Substitutions in a minibinder against a CBS domain-containing protein

The target was a CBS domain-containing protein with the sequence: MNILFFLSPKQDLMYVYDDFTLRQTLEKWENNRYASIPVLNRKGEYVGTLTEGDILWGLKKYHGLDLEAAEDVPISSFAHKRDYKAVTVSTSMDQLIEAAMNQNFVPVVDDRGMFIGIVRRQAIIRYCYDKTRAEQSAAKPARRREMASAAAN

The starting minibinder had the sequence: MSKLEEGKELAKEIVRKLQKIRKKHGFEVLSEDQYQDRMDVIDSVNAKELKNLAKFIVFLYGKAIFYSGLDPESEKEVNKKVEKILKLL

Backbone model:
Amino acid sequence: MNILFFLSPKQDLMYVYDDFTLRQTLEKWENNRYASIPVLNRKGEYVGTLTEGDILWGLKKYHGLDLEAAEDVPISSFAHKRDYKAVTVSTSMDQLIEAAMNQNFVPVVDDRGMFIGIVRRQAIIRYCYDKTRAEQSAAKPARRREMASAAAN
Amino acid sequence: MSKLEEGKELAKEIVRKLQKIRKKHGFEVLSEDQYQDRMDVIDSVNAKELKNLAKFIVFLYGKAIFYSGLDPESEKEVNKKVEKILKLL
Repeated sequence: MNILFFLSPKQDLMYVYDDFTLRQTLEKWENNRYASIPVLNRKGEYVGTLTEGDILWGLKKYHGLDLEAAEDVPISSFAHKRDYKAVTVSTSMDQLIEAAMNQNFVPVVDDRGMFIGIVRRQAIIRYCYDKTRAEQSAAKPARRREMASAAAN
Repeated sequence: MSKLEEGKELAKEIVRKLQKIRKKHGFEVLSEDQYQDRMDVIDSVNAKELKNLAKFIVFLYGKAIFYSGLDPESEKEVNKKVEKILKLL
């Protein structure tokens, strides 16, 4: 299965640049339905993911949780408690599932590190659920025929 | 329970309510790790920081609760808890 089947492409996503201030980031965040946002450099390379938790911890550590005092601080100065690891198009399905166990979404990059989109955990879960149901439906008739043949002896 | 501890518990109740509001309205639900990060921040604050956090929660909740306009009752409940925190401190 090609990972691109699950891709939410960059053009459909909210993202921020690593030179954004907290104010600019929060303005972007107003239209973001996710708890995280991809961070790119100006070349379009993936540099990380910023979570609401990263903002809270950074504000706690350096700014006494005072949002107004920190509005002009670059988001690059916030420490990341977690680093969402990106995958490539060549990443196996097992590796994608493993990443999705630990991340709400999985950033996807090309071979040069350019950000091309995300795979949402929900899309992976839906695929695995649908595959399991399809396999259960296909398996049922063969088992009944075997049991019926054994009983005839 | 101290006023600070009571305020922290109210902030945690807000986070739990936000999780339900996010699920109800199609926002991304926080992962277990993200949820625990919120609880850890709340546990770490002093009184001044908790007062600031309560103001920040209102800013964020404006986005999360007001975005669709679909849950004014939850907004009222959250705002009451925020006001309680501010009055305690």

All structures and binding outcomes described here were predicted by computation, and none was measured in an assay.

The first variant, p.Gln34Ile/p.Glu49Asp, replaced a helix 2 glutamine that hydrogen-bonded to target Asn104 and a helix 3 glutamate that lay against target Gly64 and formed a salt bridge with Lys60. Predicted binding was much weaker than for the starting design, which remained the baseline. The complex could not be modelled reliably, and the effects of the two substitutions could not be separated.

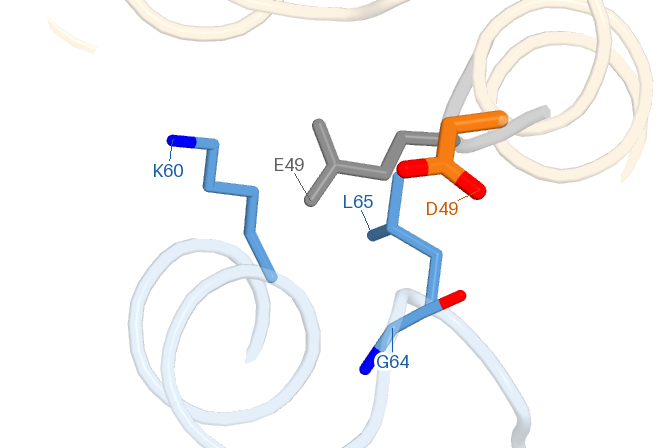
Binder p.Glu49Asp is shown with the old side chain in gray, the new in orange, and target Lys60, Gly64 and Leu65 in blue. Here and below, any dashes link polar atoms that lie close in one sampled model; the text goes by what most predictions agree on, which may be fewer bonds.

In p.Ser31Asp, the original loop serine only grazed target Asn104 and Arg121. The substitution was computed to be favorable and entered the baseline. The aspartate's contacts were equally marginal, although longer-range attraction to target Arg121 may have helped.

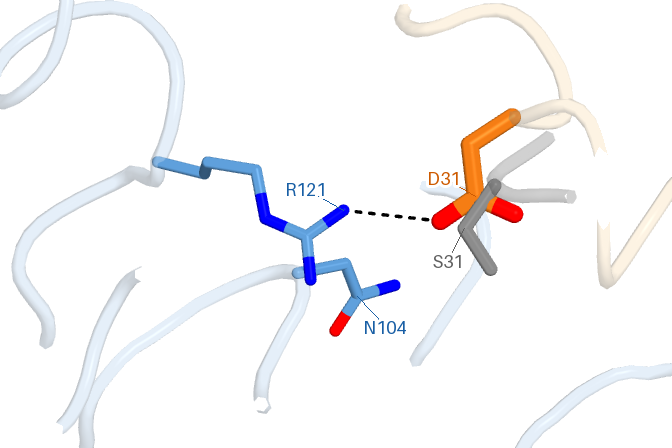
Binder p.Ser31Asp is shown with target Asn104 and Arg121.

The p.Tyr61Phe variant removed the hydroxyl from a helix 3 tyrosine that scarcely reached target Glu52. Predicted affinity was about the same, and the baseline was kept. The phenylalanine packed against target Glu52 and Leu56, and the hydroxyl appeared dispensable.

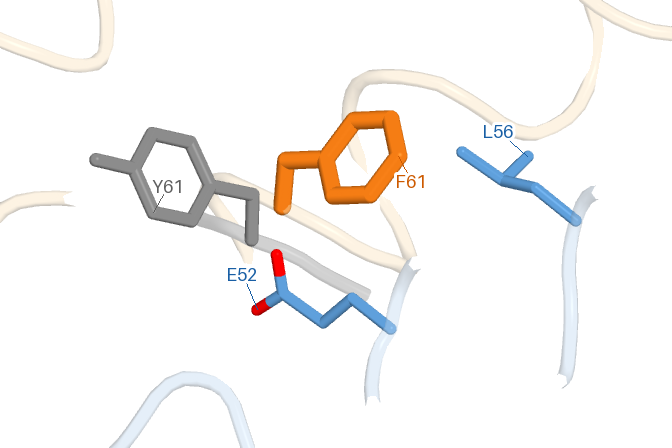
Binder p.Tyr61Phe appears beside target Glu52 and Leu56.

Next, p.Asn52Ile replaced a helix 3 asparagine that hydrogen-bonded to the backbone of target Gly64 and rested on Leu65 and Asp66. This variant was expected to be a weaker binder. Isoleucine retained only the contact with target Leu65, and binder Glu49 lost its hold on target Lys60 and Gly64. The asparagine's amide probably helped secure this target loop, which a hydrocarbon side chain could not hydrogen-bond to.

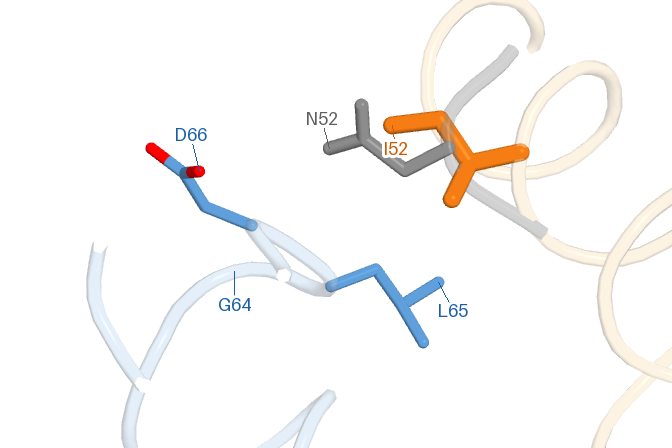
Target Gly64, Leu65 and Asp66 are drawn around binder p.Asn52Ile.

Before p.Arg22Asp/p.Leu60His, the helix 1 arginine hydrogen-bonded to the backbone of target Arg33, and the helix 3 leucine sat against target Trp29, Glu52 and Leu56. Predicted affinity was lower for the pair. The aspartate made no lasting target contact, while the histidine met target Leu26, which binder Phe56 and Phe59 no longer touched. Either the missing hydrogen bond or the rearranged packing could have been responsible.

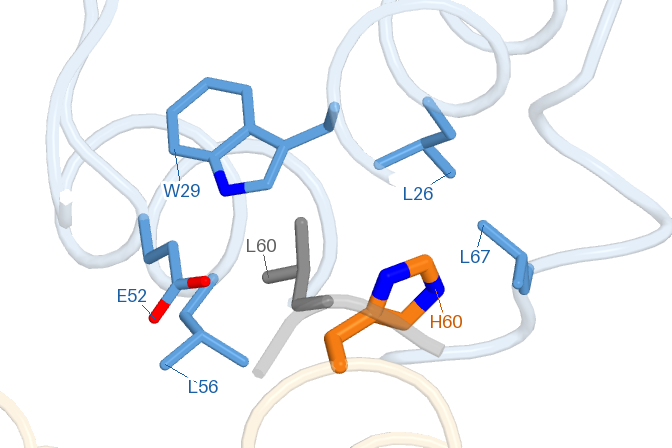
Binder p.Leu60His is shown among target Leu26, Trp29, Glu52, Leu56 and Leu67.

The helix 2 serine replaced in p.Ser44Glu leaned on target Trp57. Predicted binding was essentially unchanged, and the substitution was not carried forward. Glutamate kept that contact, though binder Asp37 lost its own with the same tryptophan. The position seemed to have room for a longer, charged side chain without benefiting from it.

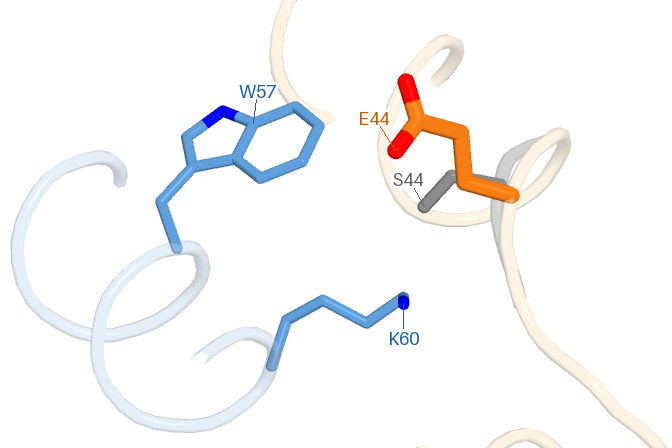
Binder p.Ser44Glu appears with target Trp57 and Lys60.

The p.Asn52Met/p.Ala64Glu variant changed the asparagine that engaged target Gly64, Leu65 and Asp66, along with a helix 3 alanine in faint contact with target Glu30. The combination was computed to be strongly unfavorable. Methionine only brushed target Leu65 and Leu67. The new glutamate formed a salt bridge with target Arg33, but the backbone hydrogen bond between that arginine and binder Glu28 disappeared. Lost hydrogen bonds at two target loops may have outweighed the added charge pair.

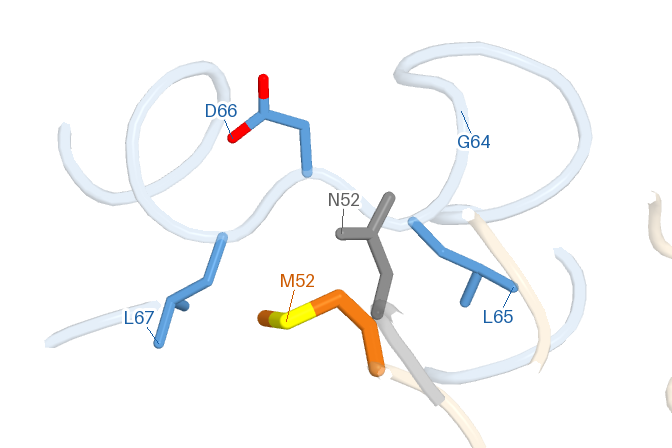
Binder p.Asn52Met is drawn beside target Gly64, Leu65, Asp66 and Leu67.

In p.Phe27Arg/p.Glu49Trp, the original loop phenylalanine packed against target Arg33, and the glutamate contacted target Lys60 and Gly64. Predicted affinity was far lower, and no dependable model of the complex emerged. Repulsion from target Arg33 or crowding by the tryptophan was plausible, but neither could be checked against contacts.

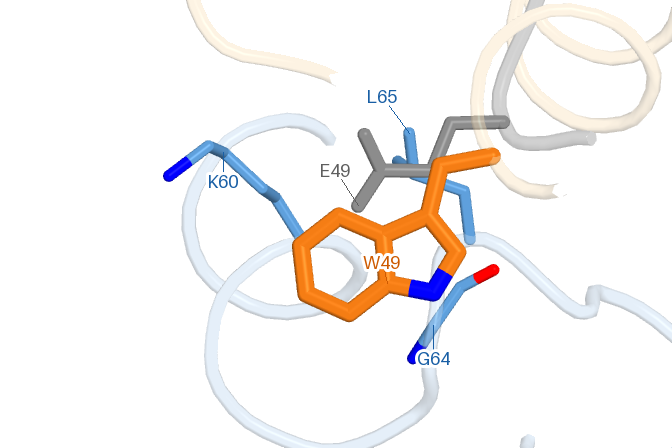
Target Lys60, Gly64 and Leu65 are shown with binder p.Glu49Trp.

The p.Glu28Thr variant altered a loop residue that hydrogen-bonded to the backbones of target Arg33 and Ala35 and lay against Tyr34. Predicted binding was weaker. Threonine kept all these partners, so the contacts did not explain the decline.

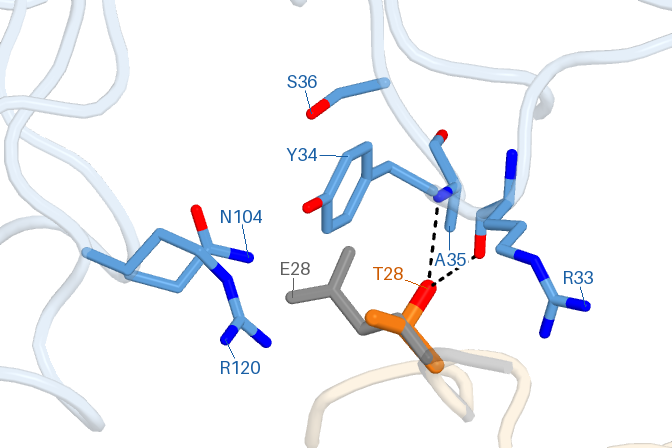
Binder p.Glu28Thr appears with target Arg33, Tyr34, Ala35 and Asn104.

The p.Asp37Tyr/p.Leu60His pair replaced a helix 2 aspartate hydrogen-bonded to target Trp57 and the leucine lying against target Trp29, Glu52 and Leu56. It was computed to be roughly neutral, and the baseline stood. Tyrosine covered target Gly53, Leu56 and Trp57, while histidine contacted target Leu26, Trp29 and Glu52. Both may have been tolerated, or the added aromatic packing may have offset a cost of the histidine.

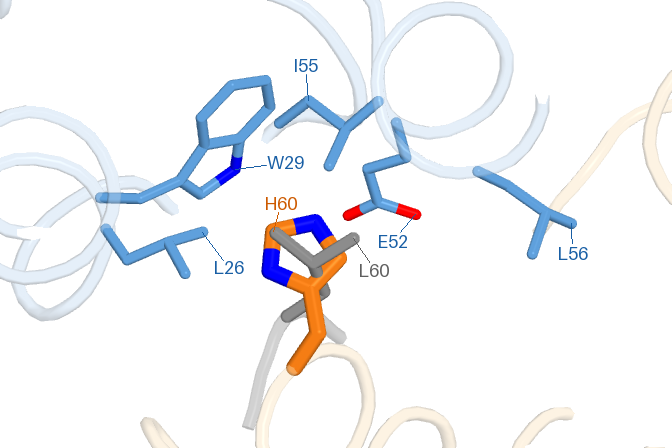
Binder p.Leu60His is drawn among target Leu26, Trp29, Glu52, Ile55 and Leu56.

In p.Phe56Leu, the original helix 3 ring occupied a hydrophobic patch formed by target Leu26, Ile55, Leu56, Leu59 and Leu67. Predicted affinity was higher, and this variant became the baseline. The new leucine contacted target Leu56, Leu59, Leu65 and Leu67, while binder Leu53 and Leu60 reached target Leu56 and Ile55, respectively. A smaller nonpolar side chain probably let the helix settle more snugly. The gain came despite loss of the salt bridge between binder Glu49 and target Lys60.

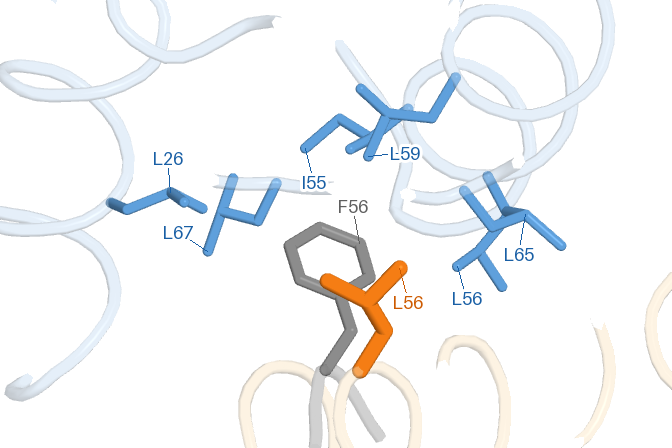
Binder p.Phe56Leu is shown with target Leu26, Ile55, Leu56, Leu59, Leu65 and Leu67.

The p.Glu28Asp/p.Arg38Gly variant shortened the glutamate that engaged target Arg33, Tyr34, Ala35 and Asn104. It also removed a helix 2 arginine that paired with target Glu52 and rested on Leu56. The result was expected to be a weaker binder. Aspartate lost the hydrogen bonds to target Ala35 and Asn104, and glycine could form no salt bridge. Shorter reach, the missing charge and a more flexible helix could each have contributed.

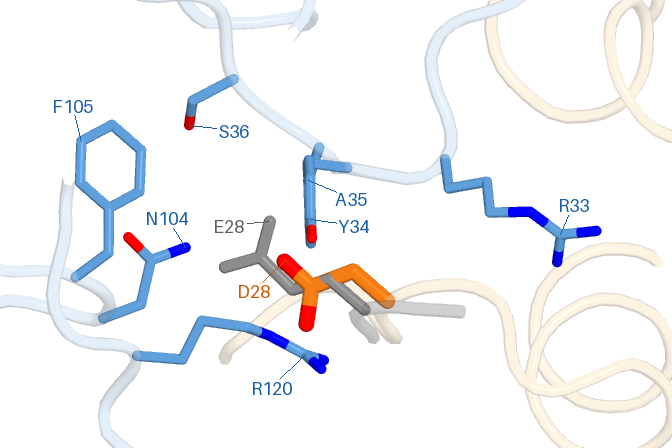
Target Arg33, Tyr34, Ala35 and Asn104 are drawn near binder p.Glu28Asp.

For p.Phe27Trp/p.Asp33Trp, the original phenylalanine lay on target Arg33, and the helix 2 aspartate hardly reached target Arg82. Predicted binding stayed level with the baseline, which was retained. Binder Trp27 preserved its predecessor's contact, and Trp33 packed against target Arg82 and Tyr84. Any benefit may have been cancelled by lost hydrogen bonds from binder Glu28 and Gln34 to target Arg33 and Asn104.

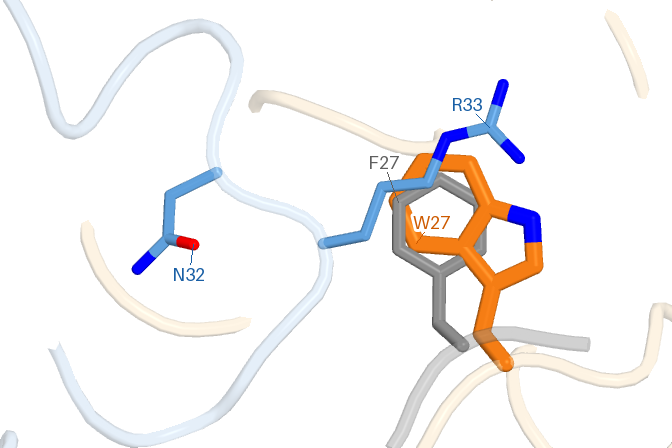
Binder p.Phe27Trp appears beside target Asn32 and Arg33.

Within helix 3, p.Leu53Trp/p.Tyr61Val replaced a leucine touching target Leu56 and Leu65 and a tyrosine now resting on target Glu52. Predicted affinity showed no clear change, and neither substitution was kept. Tryptophan held only target Leu65, and valine still met target Glu52, suggesting some tolerance of size at both positions.

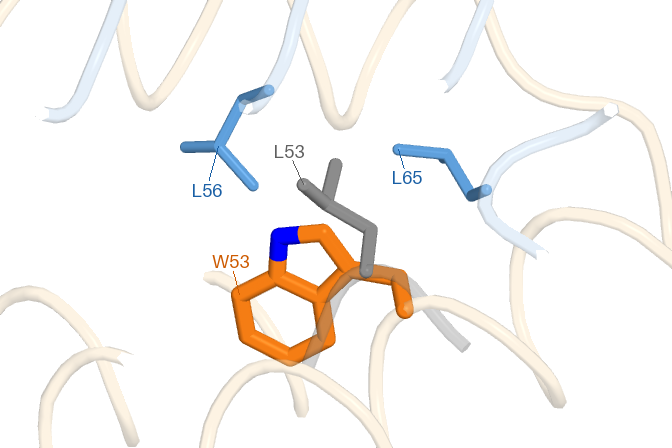
Binder p.Leu53Trp is shown with target Leu56 and Leu65.

On its own, p.Arg22Asp replaced the arginine hydrogen-bonded to the backbone of target Arg33. Predicted binding was much weaker. The aspartate found no stable partner, binder Phe27 lost target Arg33, and binder Glu28 lost its backbone bond to that residue and its packing on target Tyr34. The arginine therefore probably helped hold the binder's loop against the target. The milder decline alongside p.Leu60His came from an earlier baseline, so it did not establish a rescue by histidine.

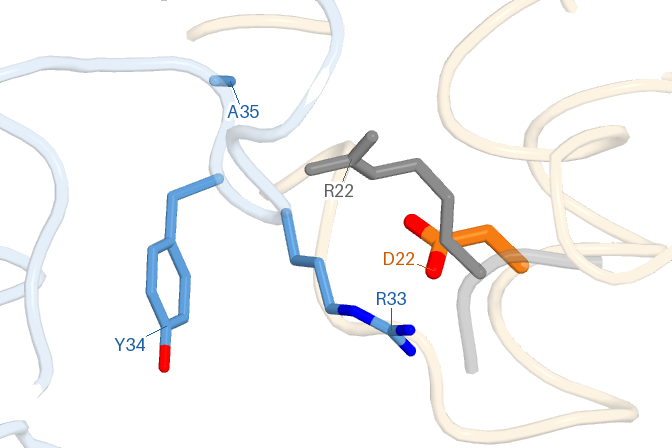
Binder p.Arg22Asp is drawn with target Arg33, Tyr34 and Ala35.

The p.Tyr61Met/p.Ser74Gly variant changed the tyrosine lying against target Glu52 and a helix 4 serine with no persistent target contact. The pair was computed to be favorable and was carried forward. Methionine only skimmed target Glu52, glycine remained out of contact, and binder Asp40 gained packing on target Trp57. These contacts offered no clear explanation, and neither substitution could be credited alone.

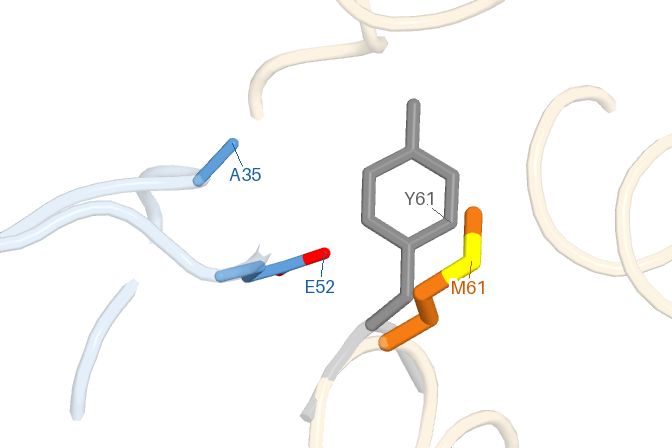
Binder p.Tyr61Met appears with target Ala35 and Glu52.

The best design overall, p.Ser31Asp/p.Phe56Leu/p.Tyr61Met/p.Ser74Gly, had a confidently modelled interface and much stronger predicted binding than the start. Its sequence was: MSKLEEGKELAKEIVRKLQKIRKKHGFEVLDEDQYQDRMDVIDSVNAKELKNLAKLIVFLMGKAIFYSGLDPEGEKEVNKKVEKILKLL

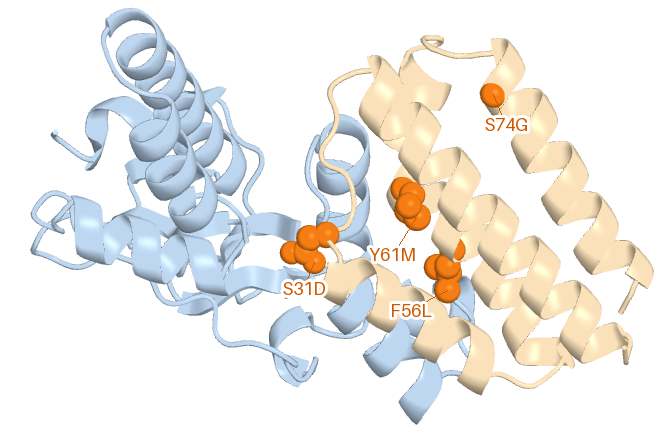
The final complex is shown with the target in pale blue, the binder in pale orange, and side chains that differ from the start as orange spheres.

Taken together, the predictions favored a nonpolar helix 3 face flanked by hydrogen bonds to the target's backbone. On that face, leucine was preferred to phenylalanine at binder position 56, with Leu53, Phe59 and Leu60 packing alongside. Binder Arg22 and Glu28 held the target loop around Arg33, and binder Asn52 held the loop at target Gly64. Helix 2 covered target Trp57 and supplied Arg38 to pair with target Glu52. Aspartate was favored at binder position 31, where it formed a salt bridge with target Arg121 and a hydrogen bond with Asn104 in the final model. Binder Met61 and Gly74 were supported only as a pair.

The predictions argued against aspartate at binder position 22, threonine at 28 and isoleucine at 52. Replacing binder Gln34, Arg38, Glu49 or Ala64 also looked risky, though only paired substitutions tested them. Larger side chains at binder positions 33, 37, 44 and 53 were accommodated in the variants tried, but brought no net gain in predicted affinity.